Designing a minibinder against a KTSC domain-containing protein

The target, a KTSC domain-containing protein from Betaproteobacteria, possibly a single domain of it: MEQRPLRGGTLRAGAYDAREQRLELTFTDHSVRVFKGVPHEVWQRLLSAANPGAYFDDRIADEYPSQRGSPRASADARAKLDDLFGGPAAGED

The starting binder: SLSEEEKKYIKSAIQLAERRAKKKAGDDAEYYERVVNEVYYMINLFLDGNMSFSELKEYLYEILKDL

Predicted structure:
Amino acid sequence: MEQRPLRGGTLRAGAYDAREQRLELTFTDHSVRVFKGVPHEVWQRLLSAANPGAYFDDRIADEYPSQRGSPRASADARAKLDDLFGGPAAGED
Amino acid sequence: SLSEEEKKYIKSAIQLAERRAKKKAGDDAEYYERVVNEVYYMINLFLDGNMSFSELKEYLYEILKDL
Repeated sequence: MEQRPLRGGTLRAGAYDAREQRLELTFTDHSVRVFKGVPHEVWQRLLSAANPGAYFDDRIADEYPSQRGSPRASADARAKLDDLFGGPAAGED
Repeated sequence: SLSEEEKKYIKSAIQLAERRAKKKAGDDAEYYERVVNEVYYMINLFLDGNMSFSELKEYLYEILKDL
């Protein structure tokens, strides 16, 4: 899975799994959406767009089925930080 | 592995984000979880080498500024 920060419009970050064609986007309102059936070319175009927010609005938002998500990467970060700090920074569920 | 500067920043940013998110969320547990999860998501991008420490500080500043 490839993960990238994004800047543009309401986007903060994205993660893409080419084998599942799964695009996970994180937004400035702190929400996460998971889009299904997203071709790898669409992910590449999103990453290279001059305005990723506009590209998302025009080519992704209404073109692929989506659902509300909870990012798997946040659980990974909590585990890593718990190992590094001995607990307190990673205690959130 | 993280430097001492990086560890201190990350720990302080998480603590501040949790405090501000709790105050802003009130009884809205879903809002609180979304905010805290986004903070950890951005930290994971840094931990995995997908952004620099300078970029992490910029993104966390923007998140905290809105809280």

All structures here are computed models, and all binding outcomes are predicted from them rather than measured.

Step 1. The starting binder, our first baseline, cannot be placed reliably on the target, so E18 in its helix 1 has no known partners. Can E18->Q be regarded as beneficial for engaging the target? Prediction: No, it is inconsequential, and the baseline stays. Q18 only grazes target A90.

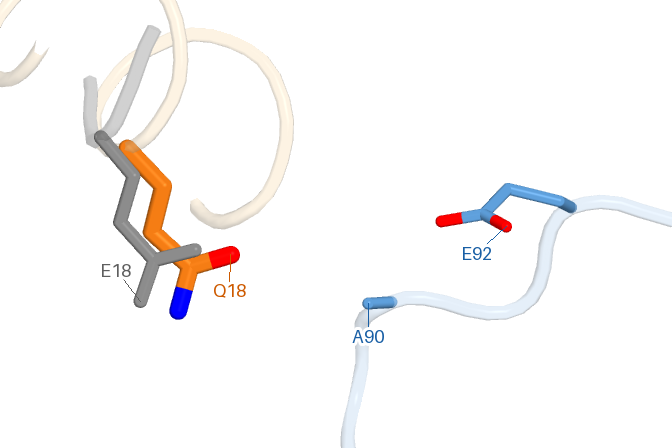
E18->Q near target A90 and E92, with the old side chain gray, the new one orange and target residues blue. The close-ups each come from a single predicted structure, whose polar contacts are dashed; the text goes by what most predictions agree on, which may be fewer bonds.

Step 2. The contacts of binder E38, in helix 2, are likewise unknown. Should we expect E38->G to boost binding? Prediction: Yes, a boost is likely, and the edit is kept. Glycine makes no lasting target contact, so the gain may come from removing a glutamate that fits poorly.

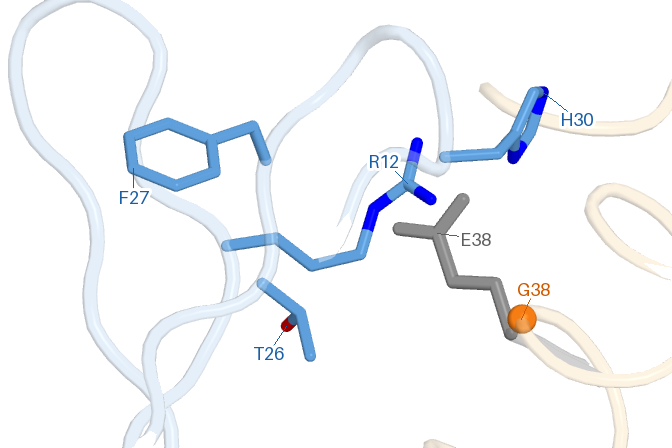
E38->G near target R12, T26, F27 and H30.

Step 3. In helix 2, binder N37 rests against target S74 and hydrogen-bonds to S74 and R78, while binder G38 has no regular partner. Do N37->D and G38->D together push affinity up or down? Prediction: Up, and both enter the baseline. D37 contacts target P71, hydrogen-bonds to S74 and forms a salt bridge with R78. D38 pairs with target R12 and hydrogen-bonds to H30. Matching acids to arginines probably helps, though neither edit can be credited alone.

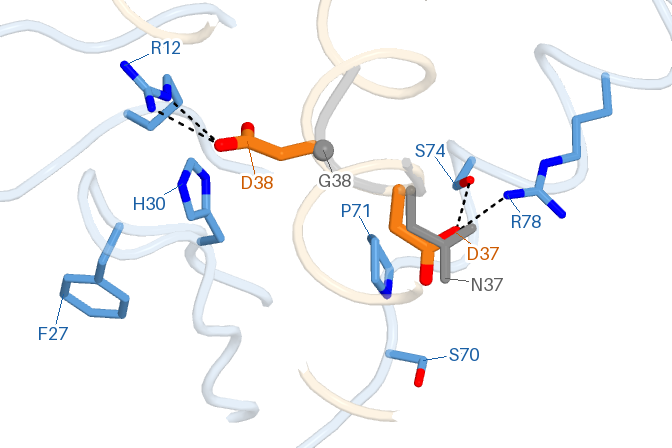
N37->D and G38->D near target R12, H30, P71, S74 and R78.

Step 4. Binder Q15, in helix 1, has no consistent target contact. Is there any binding benefit from Q15->R? Prediction: No benefit, no harm, so Q15 stays. Arginine finds no steady partner either, which may be why its charge matters little.

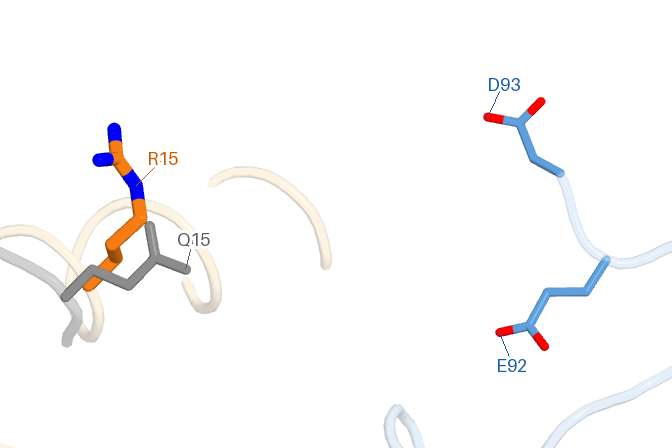
Q15->R with target E92 and D93.

Step 5. Binder Y41, in helix 2, lies against target A13, T26, P71 and A73. Can Y41->V be considered beneficial? Prediction: Yes, it is beneficial, and valine carries forward. V41 meets target P71, A73 and S74, and binder N44 gains a hydrogen bond to the backbone of target A73. A compact side chain may let the helix settle better, despite some lost packing on target P5.

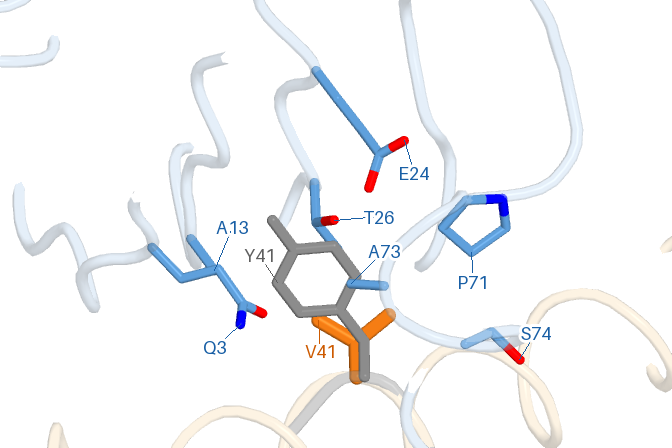
Y41->V near target A13, T26, P71, A73 and S74.

Step 6. Binder R34, also in helix 2, leans on target H30. Should we expect a boost from R34->M? Prediction: Yes, one is likely, and the baseline takes the edit. M34 covers target H30 and S31, and binder E30 gains a salt bridge to target R68. Methionine plausibly supplies packing without bringing positive charge toward the target's arginines.

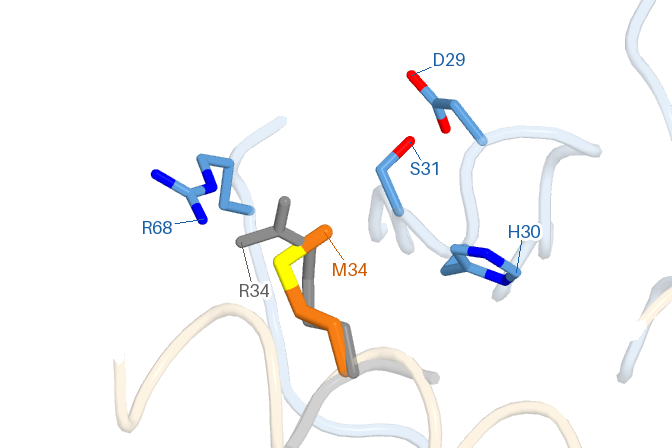
R34->M near target D29, H30, S31 and R68.

Step 7. Binder L45, late in helix 2, sits against target strand residues Q3, R4 and P5. Does L45->I move affinity up or down? Prediction: Neither direction, it seems, so the baseline keeps leucine. Isoleucine touches the same residues, suggesting that either hydrophobic shape fits.

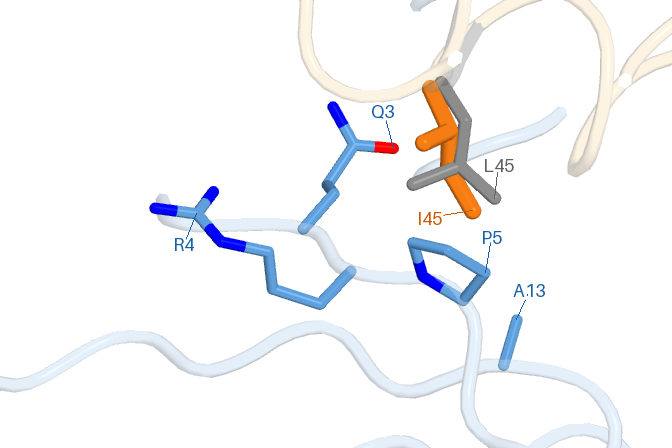
L45->I near target Q3, R4 and P5.

Step 8. Back in helix 1, binder E18 now lies near the like charge of target E92. Any binding benefit from E18->L? Prediction: None. It is a liability and is dropped. Leucine removes the charge but gains no stable target contact. An exposed hydrophobic group may be costly, but the contacts do not explain the result.

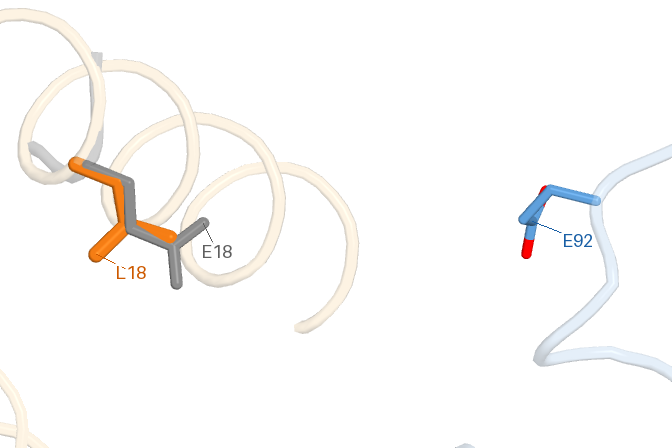
E18->L with target E92.

Step 9. Binder L45 still rests on target Q3, R4 and P5. Can L45->H be regarded as beneficial? Prediction: No, it is highly detrimental, and leucine stays. The binder no longer has a reliable placement, so new contacts cannot be read. A flat, polar ring presumably suits this site poorly.

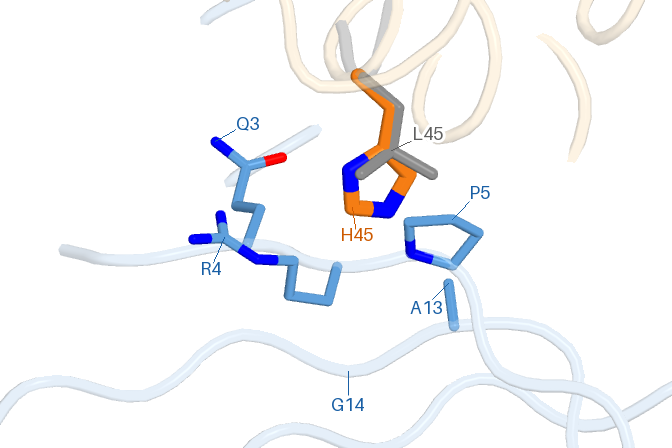
L45->H, laid onto the baseline's pose, near target Q3, R4 and P5.

Step 10. E18->K reverses the binder's charge beside target E92. Should we expect it to boost binding? Prediction: No, expect no change, and the baseline stands. K18 merely brushes target G91, E92 and D93. Since glutamine also makes no difference and leucine hurts, repulsion here seems unimportant.

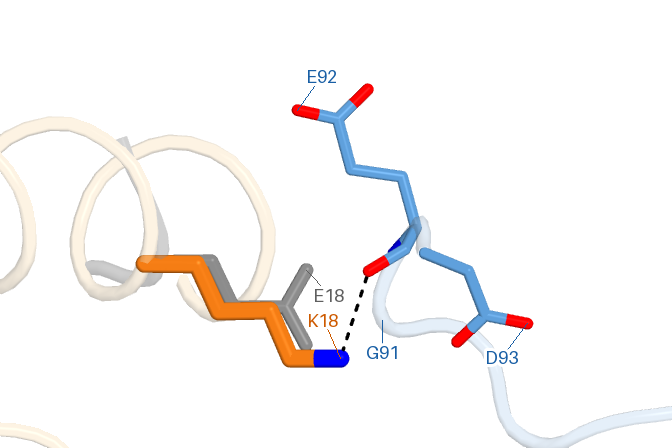
E18->K near target G91, E92 and D93.

Step 11. L2, in the binder's opening loop, touches target L84, while binder D38 engages target R12 and H30. Which way do L2->N and D38->E push affinity? Prediction: Down, and neither is kept. N2 scarcely reaches target L84. E38 retains the salt bridge and hydrogen bond and also touches target T26. Lost hydrophobic contact could be responsible, as could the longer acid, in line with step 2.

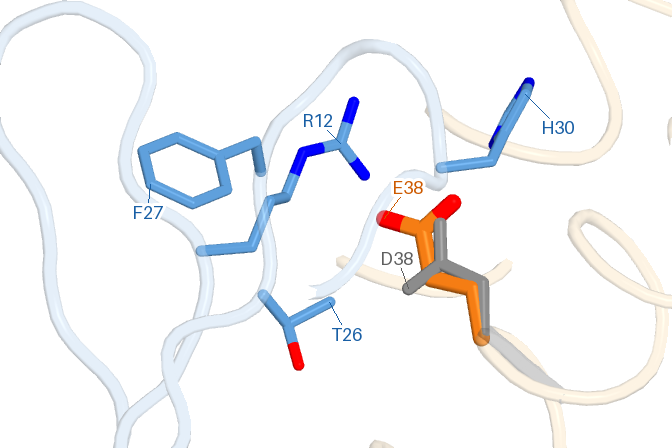
D38->E near target R12, T26, F27 and H30.

Step 12. In helix 2, binder Y31 contacts target H30, and binder V41 contacts target P71, A73 and S74. Is there a benefit from Y31->F with V41->A? Prediction: None, the pair is a liability and is discarded. F31 hardly meets target H30, A41 retains only target P71, and binder N44 loses its hydrogen bond to target A73. Both edits trim away packing, so either could account for the decline.

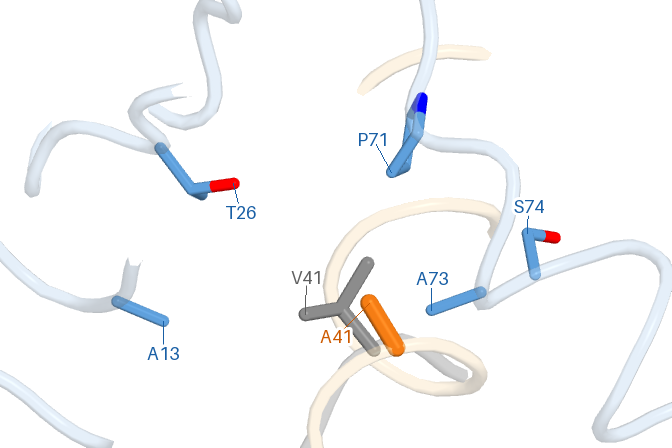
V41->A near target P71, A73 and S74.

Step 13. Binder L45 contacts target Q3, R4 and P5. In helix 3, binder Y59 lies against target P5, R7 and R12 and hydrogen-bonds to R7, while binder L60 has no regular target partner. Can L45->I, Y59->F and L60->I together be counted as beneficial? Prediction: Yes, and all three carry forward. I45 touches target R4 and P5, F59 keeps the ring's packing without the hydrogen bond, and I60 remains off the interface. Binder N44 and N50 gain packing on target Q3 and R4, respectively. L45->I alone is neutral in step 7, so the gain probably involves the helix 3 edits, though their shares are unknown.

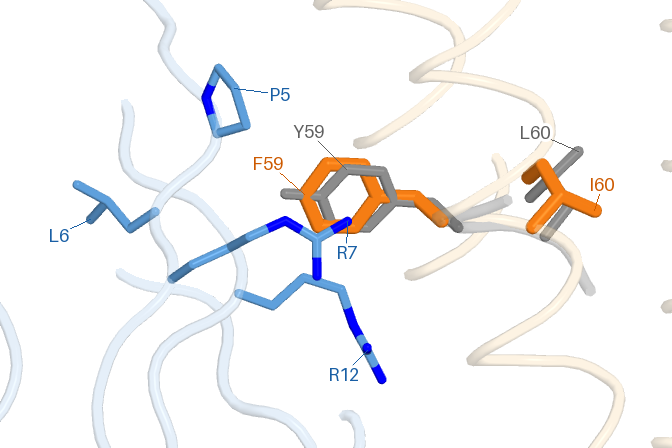
Y59->F and L60->I with target P5, R7 and R12.

Step 14. Binder V41 meets target P71, A73 and S74. A turn along helix 2, binder N44 hydrogen-bonds to target Q3, K80 and the backbone of A73 and A77. Should we expect V41->Q with N44->L to boost binding? Prediction: No, expect a decline, so the baseline holds. Q41 hydrogen-bonds to target Q3 and T26, while L44 simply rests on target A77 and K80. Losing the asparagine's bonds is a plausible cause, but replacing valine may also cost something.

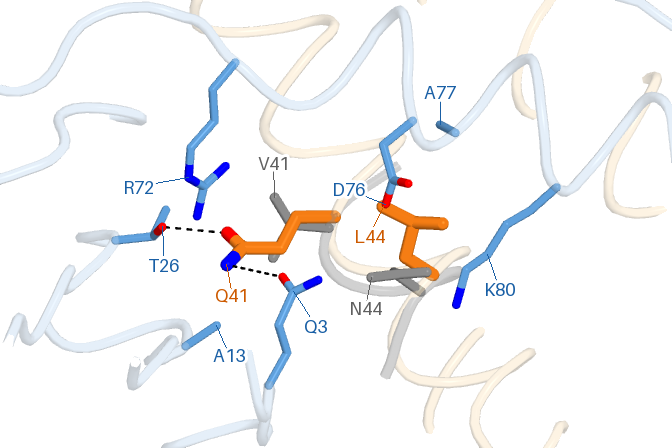
V41->Q and N44->L near target Q3, T26, A77 and K80.

Step 15. Binder D37 touches target P71, hydrogen-bonds to S74 and pairs with R78. Does D37->L send affinity up or down? Prediction: Down, by a large margin, and aspartate stays. Leucine still lies against target P71 and S74 but makes neither polar interaction, suggesting that packing alone is insufficient here.

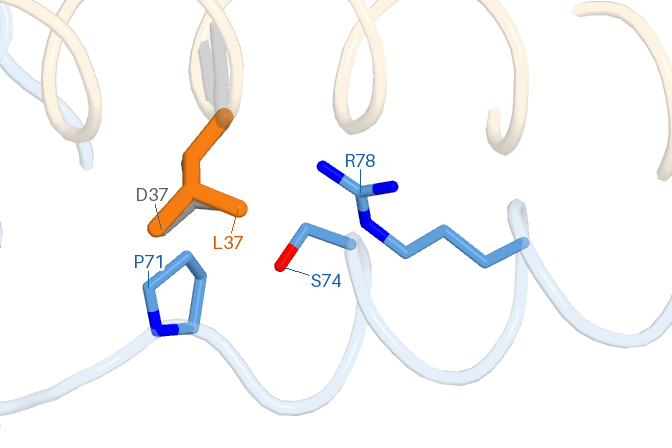
D37->L near target P71, S74 and R78.

Step 16. Binder Y40, in helix 2, spans target helix residues S74, A77, R78 and L81. Any binding benefit from Y40->S? Prediction: None. It is a severe liability and is rejected. Serine reaches only target S74, and binder I10 and N44 also lose contacts. The large ring probably helps seat the binder against this helix.

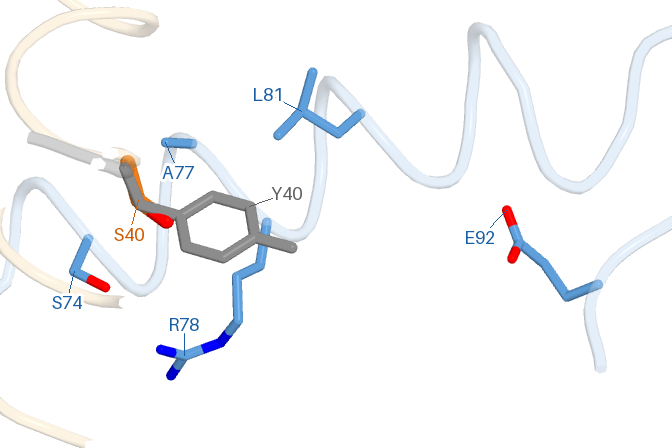
Y40->S near target S74, A77, R78 and L81.

The best design is the baseline from step 13, which has a confidently modeled interface and is predicted to bind far better than the start. It carries R34->M, N37->D, E38->D, Y41->V, L45->I, Y59->F and L60->I.

Its sequence: SLSEEEKKYIKSAIQLAERRAKKKAGDDAEYYEMVVDDVYVMINIFLDGNMSFSELKEFIYEILKDL

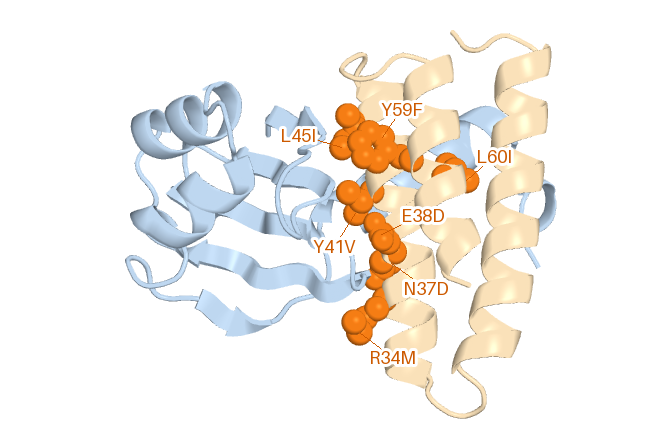
The final complex, with the target pale blue, the binder pale orange and side chains that differ from the start as orange spheres.

The predictions favor an interface carried by binder helix 2. They favor aspartates at 37 and 38, facing target R78 and R12, and methionine at 34, against target H30 and S31. The binder does best with a large ring at 40, compact valine at 41, hydrogen-bonding asparagine at 44, and leucine or isoleucine at 45. On the flanks, binder F59 lies against target P5, R7 and R12, while binder L2 and I10 reach the target's hydrophobic L81, L84 and F85. Support for the choices at binder positions 2, 44, 59 and 60 comes only from combined edits.

The predictions argue most strongly against leucine at binder position 37, serine at 40 and histidine at 45. Changing the charge at 15 or 18 brings no predicted gain, and leucine at 18 is best avoided.